The binder, an antibody Fv, covers a surface of bacterial peptidase M15 formed mostly by loops, together with adjoining strands and helices. All structures are computed, and the effect of each edit is inferred from the predicted interface rather than measured.

Target: MKRLNDFQLSKHFNLREFMCPCCGRVKIYPDLIEALELLRKYIGAKPIYITSGYRCPEHNRAIGGAPDSDHLYGYAADIVVEGMSGAALALAATAFPTLIKRIGTYDGNSEMVHIGIQDRSPLPSRWGPVWSEQERDDKNA

Starting binder: VH: EVKLVESGGGLVQPGGSLSLSCAASGFFFRAHFMTWVRQPPGKALEWLALITNSSEGGTTEYSASVKGRFTISRDNSQSILYLQMNALRAEDSATYYCTRAQNGYYESDYWGQGTTLTVSS VL: DIQMTQSPASLSVSVGETVTITCRATKNVNDFLAWYQQKQGRSPQLLVYAADELEDGVPSRFSGSGSGTQFSLRINSLQSEDFGNYYCQHFMHLRSTFGGGTKLEIK

This is the structural model for those sequences.
Amino acid sequence: MKRLNDFQLSKHFNLREFMCPCCGRVKIYPDLIEALELLRKYIGAKPIYITSGYRCPEHNRAIGGAPDSDHLYGYAADIVVEGMSGAALALAATAFPTLIKRIGTYDGNSEMVHIGIQDRSPLPSRWGPVWSEQERDDKNA
Amino acid sequence: EVKLVESGGGLVQPGGSLSLSCAASGFFFRAHFMTWVRQPPGKALEWLALITNSSEGGTTEYSASVKGRFTISRDNSQSILYLQMNALRAEDSATYYCTRAQNGYYESDYWGQGTTLTVSS
Amino acid sequence: DIQMTQSPASLSVSVGETVTITCRATKNVNDFLAWYQQKQGRSPQLLVYAADELEDGVPSRFSGSGSGTQFSLRINSLQSEDFGNYYCQHFMHLRSTFGGGTKLEIK
Repeated sequence: MKRLNDFQLSKHFNLREFMCPCCGRVKIYPDLIEALELLRKYIGAKPIYITSGYRCPEHNRAIGGAPDSDHLYGYAADIVVEGMSGAALALAATAFPTLIKRIGTYDGNSEMVHIGIQDRSPLPSRWGPVWSEQERDDKNA
Repeated sequence: EVKLVESGGGLVQPGGSLSLSCAASGFFFRAHFMTWVRQPPGKALEWLALITNSSEGGTTEYSASVKGRFTISRDNSQSILYLQMNALRAEDSATYYCTRAQNGYYESDYWGQGTTLTVSS
Repeated sequence: DIQMTQSPASLSVSVGETVTITCRATKNVNDFLAWYQQKQGRSPQLLVYAADELEDGVPSRFSGSGSGTQFSLRINSLQSEDFGNYYCQHFMHLRSTFGGGTKLEIK
């Protein structure tokens, strides 16, 4: 019997890494996997940990996620890389603008970065403390 | 090398409180879910609590046997997991294990050596 | 909560025999099931995750099977180092329960 969501999507990423932790459901797009592989190579082939992938609606509400979060649609992953700051990782992600449309950083978690592959205007394309005032486009209205 | 080291166990009277801690090293602590599991002498393992990573909201879950009395928490900057235990009872006497859950799952791939709590009058 | 019924509670067998331990869940847990081995005086060690995946370093004589509500751990050609306690654990919706355990003793 194959393990639930045990499917190698690319050289370094398995579908199971992106499933909702509460129920095992998953949504994922090839562009996100391609972005992650390119980013991994760009940062010197360091492992990228997927700390959050798809979230089902129930789980997203339970953790206080945005009502229209990228994670609800499989557009995004929150990632960390051991030995890299969130600032360095976020900057590295800007090297792939045709694939990585949204890059978020967070107070209180200086090493985690949200990457999203779908333009969600008027939702912000950049947020959090890594970006200068001019780089941020916090369009929460 | 992944290491989990529990401390804070001891002898406590019924109704008392005790705080356990678990020092984690050798892995990216903040990326992992963490759990507490206990084992009374000569008895089965009992899952107690889980805390998620910050990307998943730092959400906590508890077994019915300890909900309302025990609180799991974590300090990601120091890589320490905590268990605050209140209103202790004789049946809470056990060895308490800190475990690492793999990447959003509850599978405990690494366990500490345990710390022993004895609740007696 | 989902309850786990693990059987048998104890088993006395000889080296070289094949052993099967079972767990039954009261509700569907998909493949969210793990098996642990605990030798006397030691912390548990993960043997099988996701119902049938062997943890690194676990001998191939161990195998897990099942999905949904019925799960088994099989030990082929039992060795002297395999005696001890075995536990299953499910986890669904960020919650978990262990089975009651199986004590495996040398005959």

HC and LC mark the binder's heavy and light chains, each numbered sequentially. Every mutant is built on, and compared with, the incumbent, the best design so far.

## Mutant 1

With HC S55→I in the binder, predicted affinity falls sharply. This CDR-H2 serine hydrogen-bonds to target T51, rests against T51 and D78, and bonds through its backbone to R55. The mutant yields no reliable pose, perhaps because branched isoleucine does not fit.

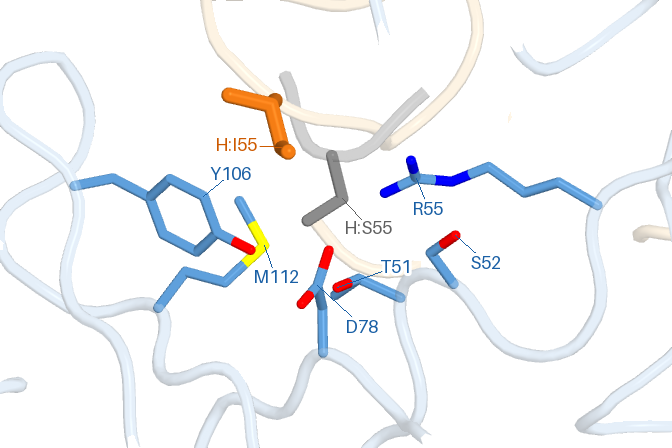
HC S55→I beside target T51, S52, R55 and D78, with the old side chain gray, the new one orange and target residues blue. Here and below, any dashes link polar atoms that lie close in one sampled model; only those that persist from model to model count as bonds in the text.

## Mutant 2

When HC S55→G is modeled, the complex is stabilized. Glycine gives up the contacts with target T51 and D78, but keeps the backbone hydrogen bond to R55 and adds one to S52. Removing the side chain probably lets the loop settle more closely. This mutant becomes the incumbent.

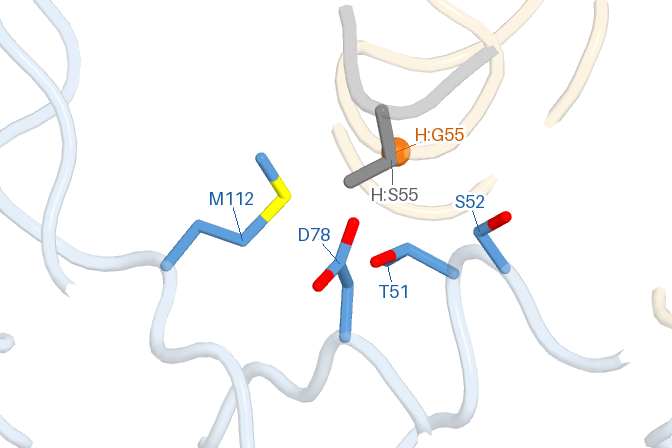
HC S55→G beside target T51, S52 and D78.

## Mutant 3

The mutant pairing HC Y105→F with LC H93→Y is predicted to be roughly affinity-preserving. In CDR-H3, phenylalanine loses tyrosine's hydrogen bond and packing with target R3, stays against R16 and picks up M19. In CDR-L3, tyrosine keeps the backbone-to-backbone bond with target C22 but loses histidine's additional bond there. Gains and losses may cancel, and the incumbent stands.

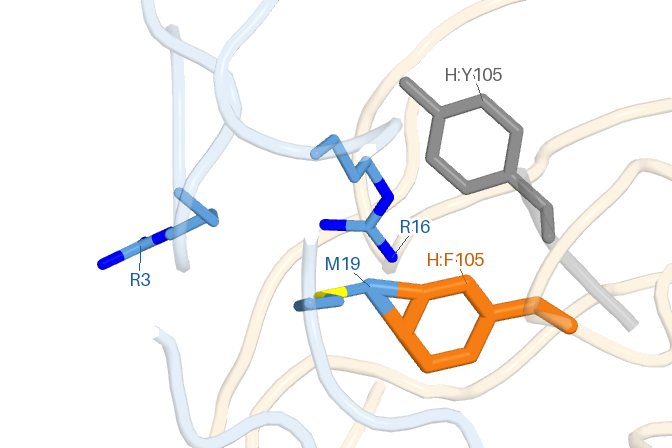
HC Y105→F with target R3, R16 and M19.

## Mutant 4

In this model, LC L94→V appears to leave the binder worse at binding the target, so it is dropped. Both side chains lie against target P21 and C22 from CDR-L3, so the contacts do not explain the decline. Shorter valine may fill the space less well.

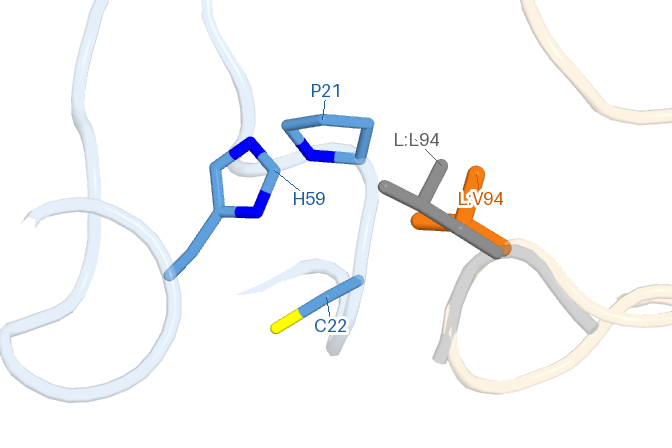
LC L94→V beside target P21 and C22.

## Mutant 5

Together, HC Y106→F and LC D31→R lower predicted affinity. Phenylalanine in CDR-H3 still touches target P21 but lacks the hydroxyl that bonded to its backbone. In CDR-L1, aspartate had a salt bridge to target R16, a backbone partner in L4 and packing against R3 and L4, whereas arginine only grazes K2. A positive charge probably suits this basic patch poorly, although either edit could be responsible. Neither is kept.

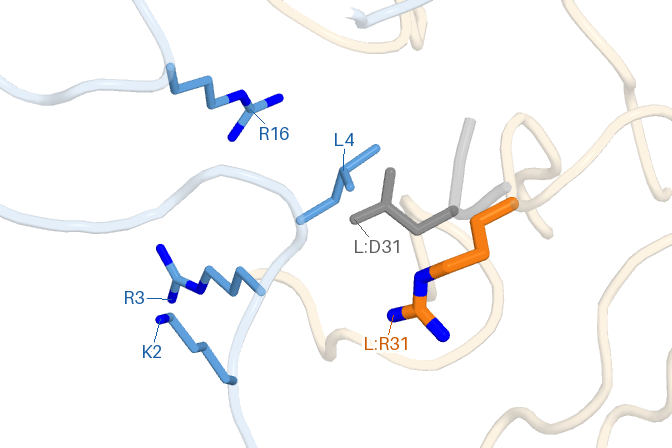
LC D31→R with target K2, R3, L4 and R16.

## Mutant 6

Following HC F33→L and HC G55→R, predicted affinity decreases steeply relative to the incumbent, and the pair is discarded. HC F33, in CDR-H1, had covered target P21, while the glycine bonded to S52 and R55. No dependable pose emerges. Crowding at HC 55 is plausible, but the leucine's effect cannot be separated.

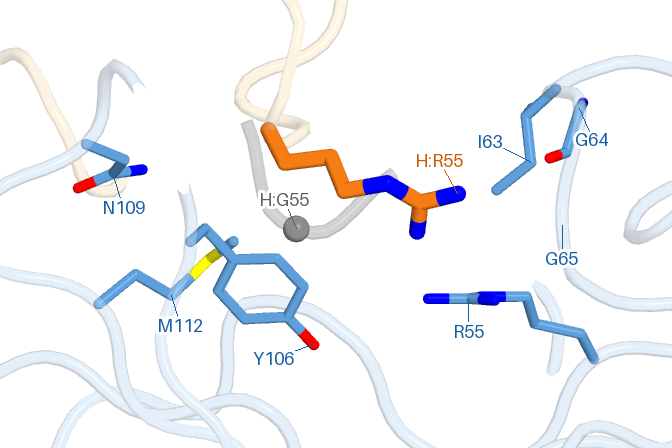
HC G55→R, laid onto the incumbent's pose, near target R55, I63 and N109.

## Mutant 7

With LC N30→R in the binder, predicted affinity rises markedly. The CDR-L1 asparagine only brushes target L4 and C23, whereas arginine hydrogen-bonds to the backbone of C23 and G24. Its long, donor-rich side chain seems well suited to this loop, outweighing the contacts that LC D31 and LC F32 lose with L4. The edit is carried forward.

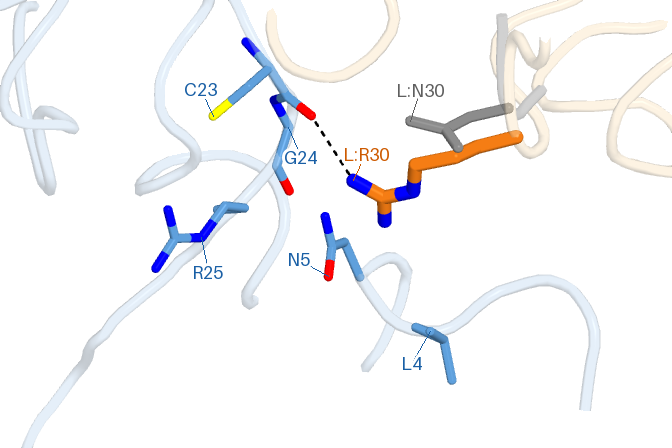
LC N30→R with target L4, C23 and G24.

## Mutant 8

When HC A31→V and LC E53→R are modeled together, the complex is stabilized. In CDR-H1, valine extends alanine's contact with target Y49 to T51. In CDR-L2, the charge reversal trades a salt bridge with target R3 for one with D6, and the nearby like charge is now R3 instead of D6. Elsewhere, HC G104 gains a backbone bond to target R16 and HC Y106 meets M19, while LC R30 gains L4 but loses its bond to G24. Both edits join the incumbent, their separate contributions unresolved.

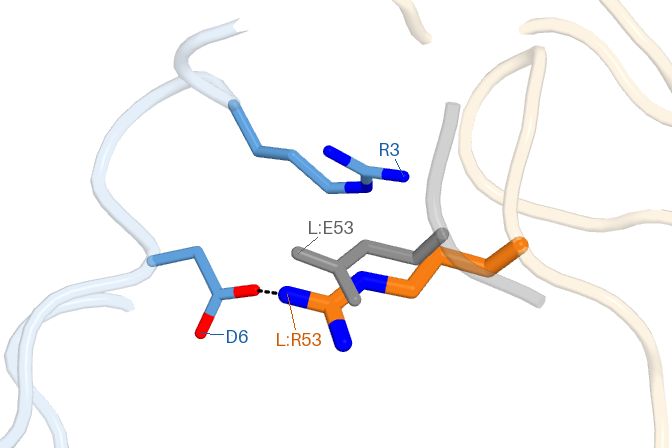
LC E53→R with target R3 and D6.

## Mutant 9

Mutant HC G55→E is predicted to be strongly affinity-lowering and is set aside. Glycine's backbone bonds to target S52 and R55 give way to an uncertain pose. Glutamate may be too large, and its charge could clash with nearby target D78.

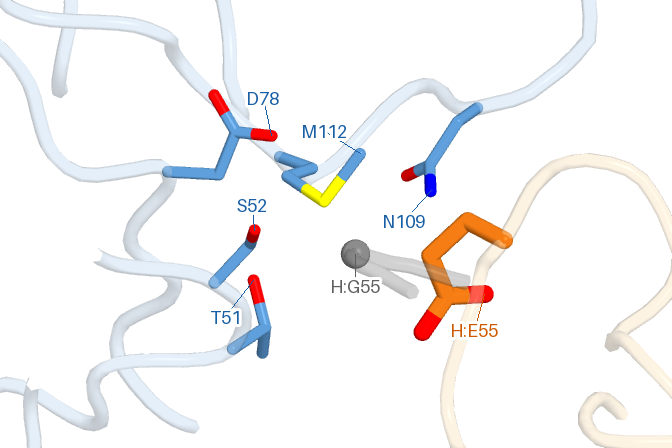
HC G55→E, laid onto the incumbent's pose, near target T51, S52 and D78.

## Mutant 10

In this model, HC G55→R with LC R30→G appears to leave the binder much worse at binding. Arginine at HC 55 loses glycine's backbone bonds and sits against target Y106, close to the like charge of target R55. Glycine at LC 30 forfeits the contacts with target L4 and C23, and HC E56 also leaves P21 and S52. Both edits probably contribute, and neither is retained.

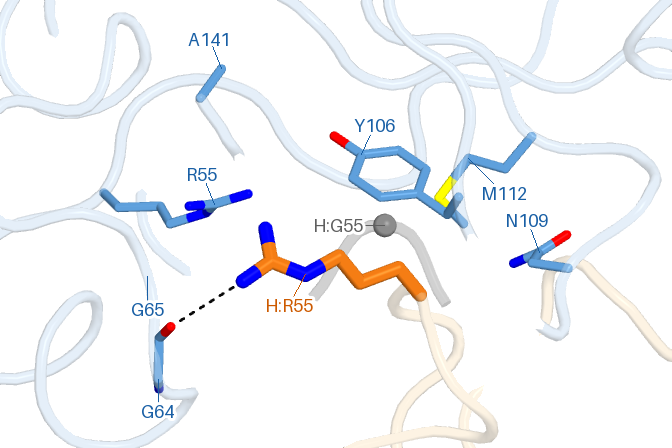
HC G55→R near target R55, Y106 and N109, with the old binder laid onto the new pose.

## Mutant 11

Combined, HC R30→S and HC G55→S lower predicted affinity, leaving the incumbent in place. In CDR-H1, a hydrogen bond replaces arginine's salt bridge and packing with target E111. Serine at HC 55 regains target T51 and D78 but loses the backbone bond to S52. This reverses the gain of mutant 2, so the cost of losing HC R30 remains unclear.

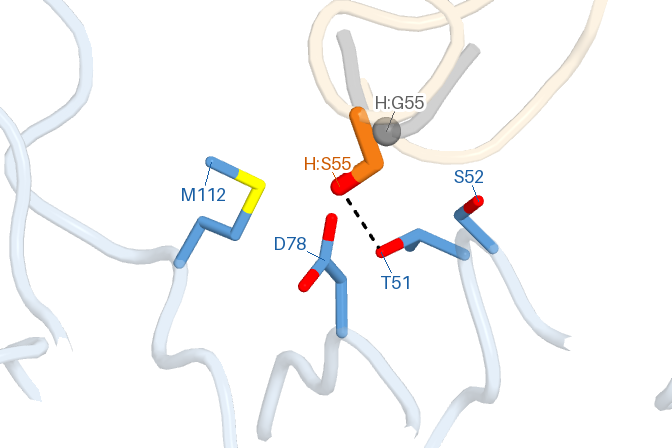
HC G55→S beside target T51, S52 and D78.

## Mutant 12

Predicted affinity following HC E56→T decreases greatly, and the edit is rejected. The CDR-H2 glutamate lies against target P21 and S52 and hydrogen-bonds to S52 and H59. Threonine makes only glancing contact with target D107 and G108, and HC G55 loses its bond to R55. Threonine is probably too short to anchor the loop.

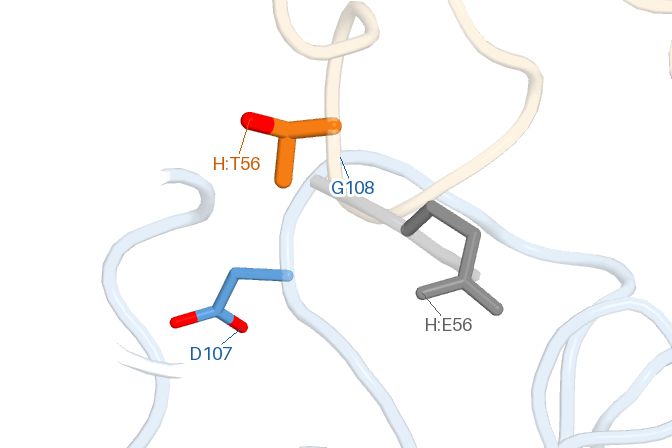
HC E56→T near target D107 and G108, with the old binder laid onto the new pose.

## Mutant 13

With HC E56→H and HC N103→R in the binder, predicted affinity rises. Histidine preserves the packing on target P21 and S52 and the bond to H59, exchanging the S52 bond for one to the T51 backbone. In CDR-H3, asparagine scarcely reaches target Y49, whereas arginine lies against it and bonds to the I50 backbone. HC S54 and HC T59 also gain contact with target M112 and I63, respectively. Reach and hydrogen bonding seem to matter more than negative charge at HC 56, though neither edit is tested alone. Both are kept.

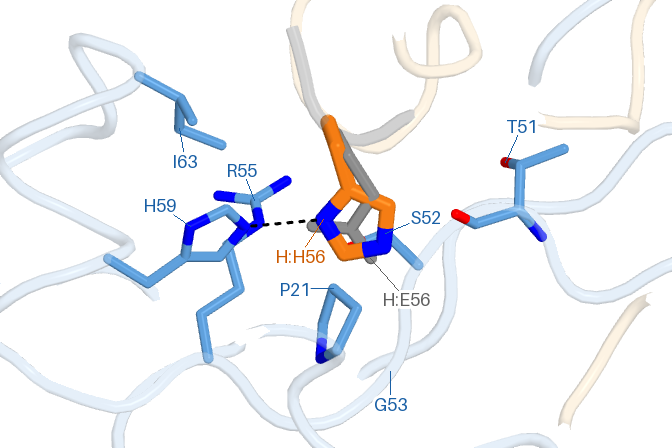
HC E56→H with target P21, T51, S52 and H59.

## Mutant 14

When HC E107→S is modeled, the complex is stabilized, and the edit is retained. Neither residue at this CDR-H3 position touches the target consistently. HC Y105 loses a bond to target D6, and LC D31 and LC F32 lose contacts with L4, so the contacts do not account for the gain.

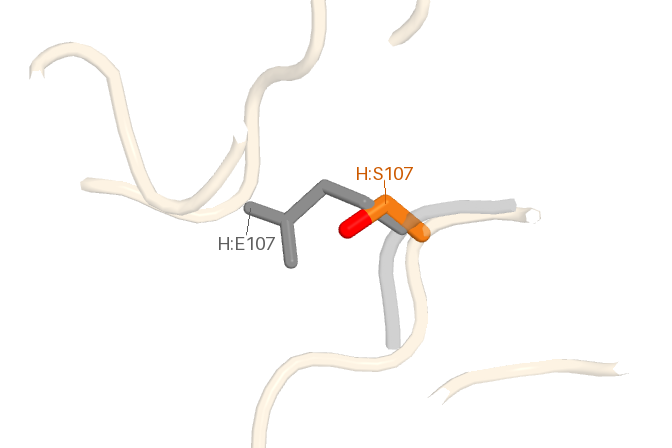
HC E107→S, with no target residue close enough to be drawn.

## The resulting design

Mutant 14 is the best design, with a confidently modeled interface and predicted binding far better than that of the start. It carries HC A31→V, S55→G, E56→H, N103→R and E107→S, plus LC N30→R and E53→R.

Final binder: VH: EVKLVESGGGLVQPGGSLSLSCAASGFFFRVHFMTWVRQPPGKALEWLALITNSGHGGTTEYSASVKGRFTISRDNSQSILYLQMNALRAEDSATYYCTRAQRGYYSSDYWGQGTTLTVSS VL: DIQMTQSPASLSVSVGETVTITCRATKNVRDFLAWYQQKQGRSPQLLVYAADRLEDGVPSRFSGSGSGTQFSLRINSLQSEDFGNYYCQHFMHLRSTFGGGTKLEIK

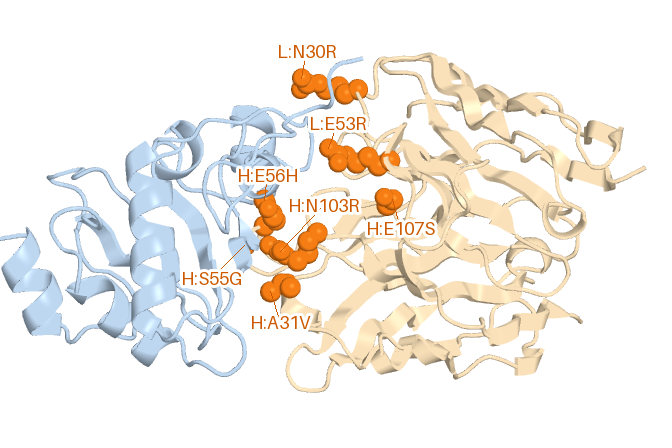
The final complex, with the target pale blue, the binder pale orange and side chains that differ from the start as orange spheres.

## What the target favors

The predictions favor glycine at HC 55, whose backbone meets target S52 and R55, and a polar side chain at HC 56 long enough to reach H59. They favor arginine at LC 30 for the backbone around target C23, leucine over valine at LC 94 against P21 and C22, and, for unclear reasons, serine at HC 107.

Support for HC V31 and HC R103 near target Y49, and for LC R53 near D6, comes only from paired edits. The same limit applies to keeping HC F33 and HC Y106 on target P21, and the salt bridges from HC R30 to E111 and LC D31 to R16. The clearest predicted liabilities are bulky or charged side chains at HC 55 and threonine at HC 56.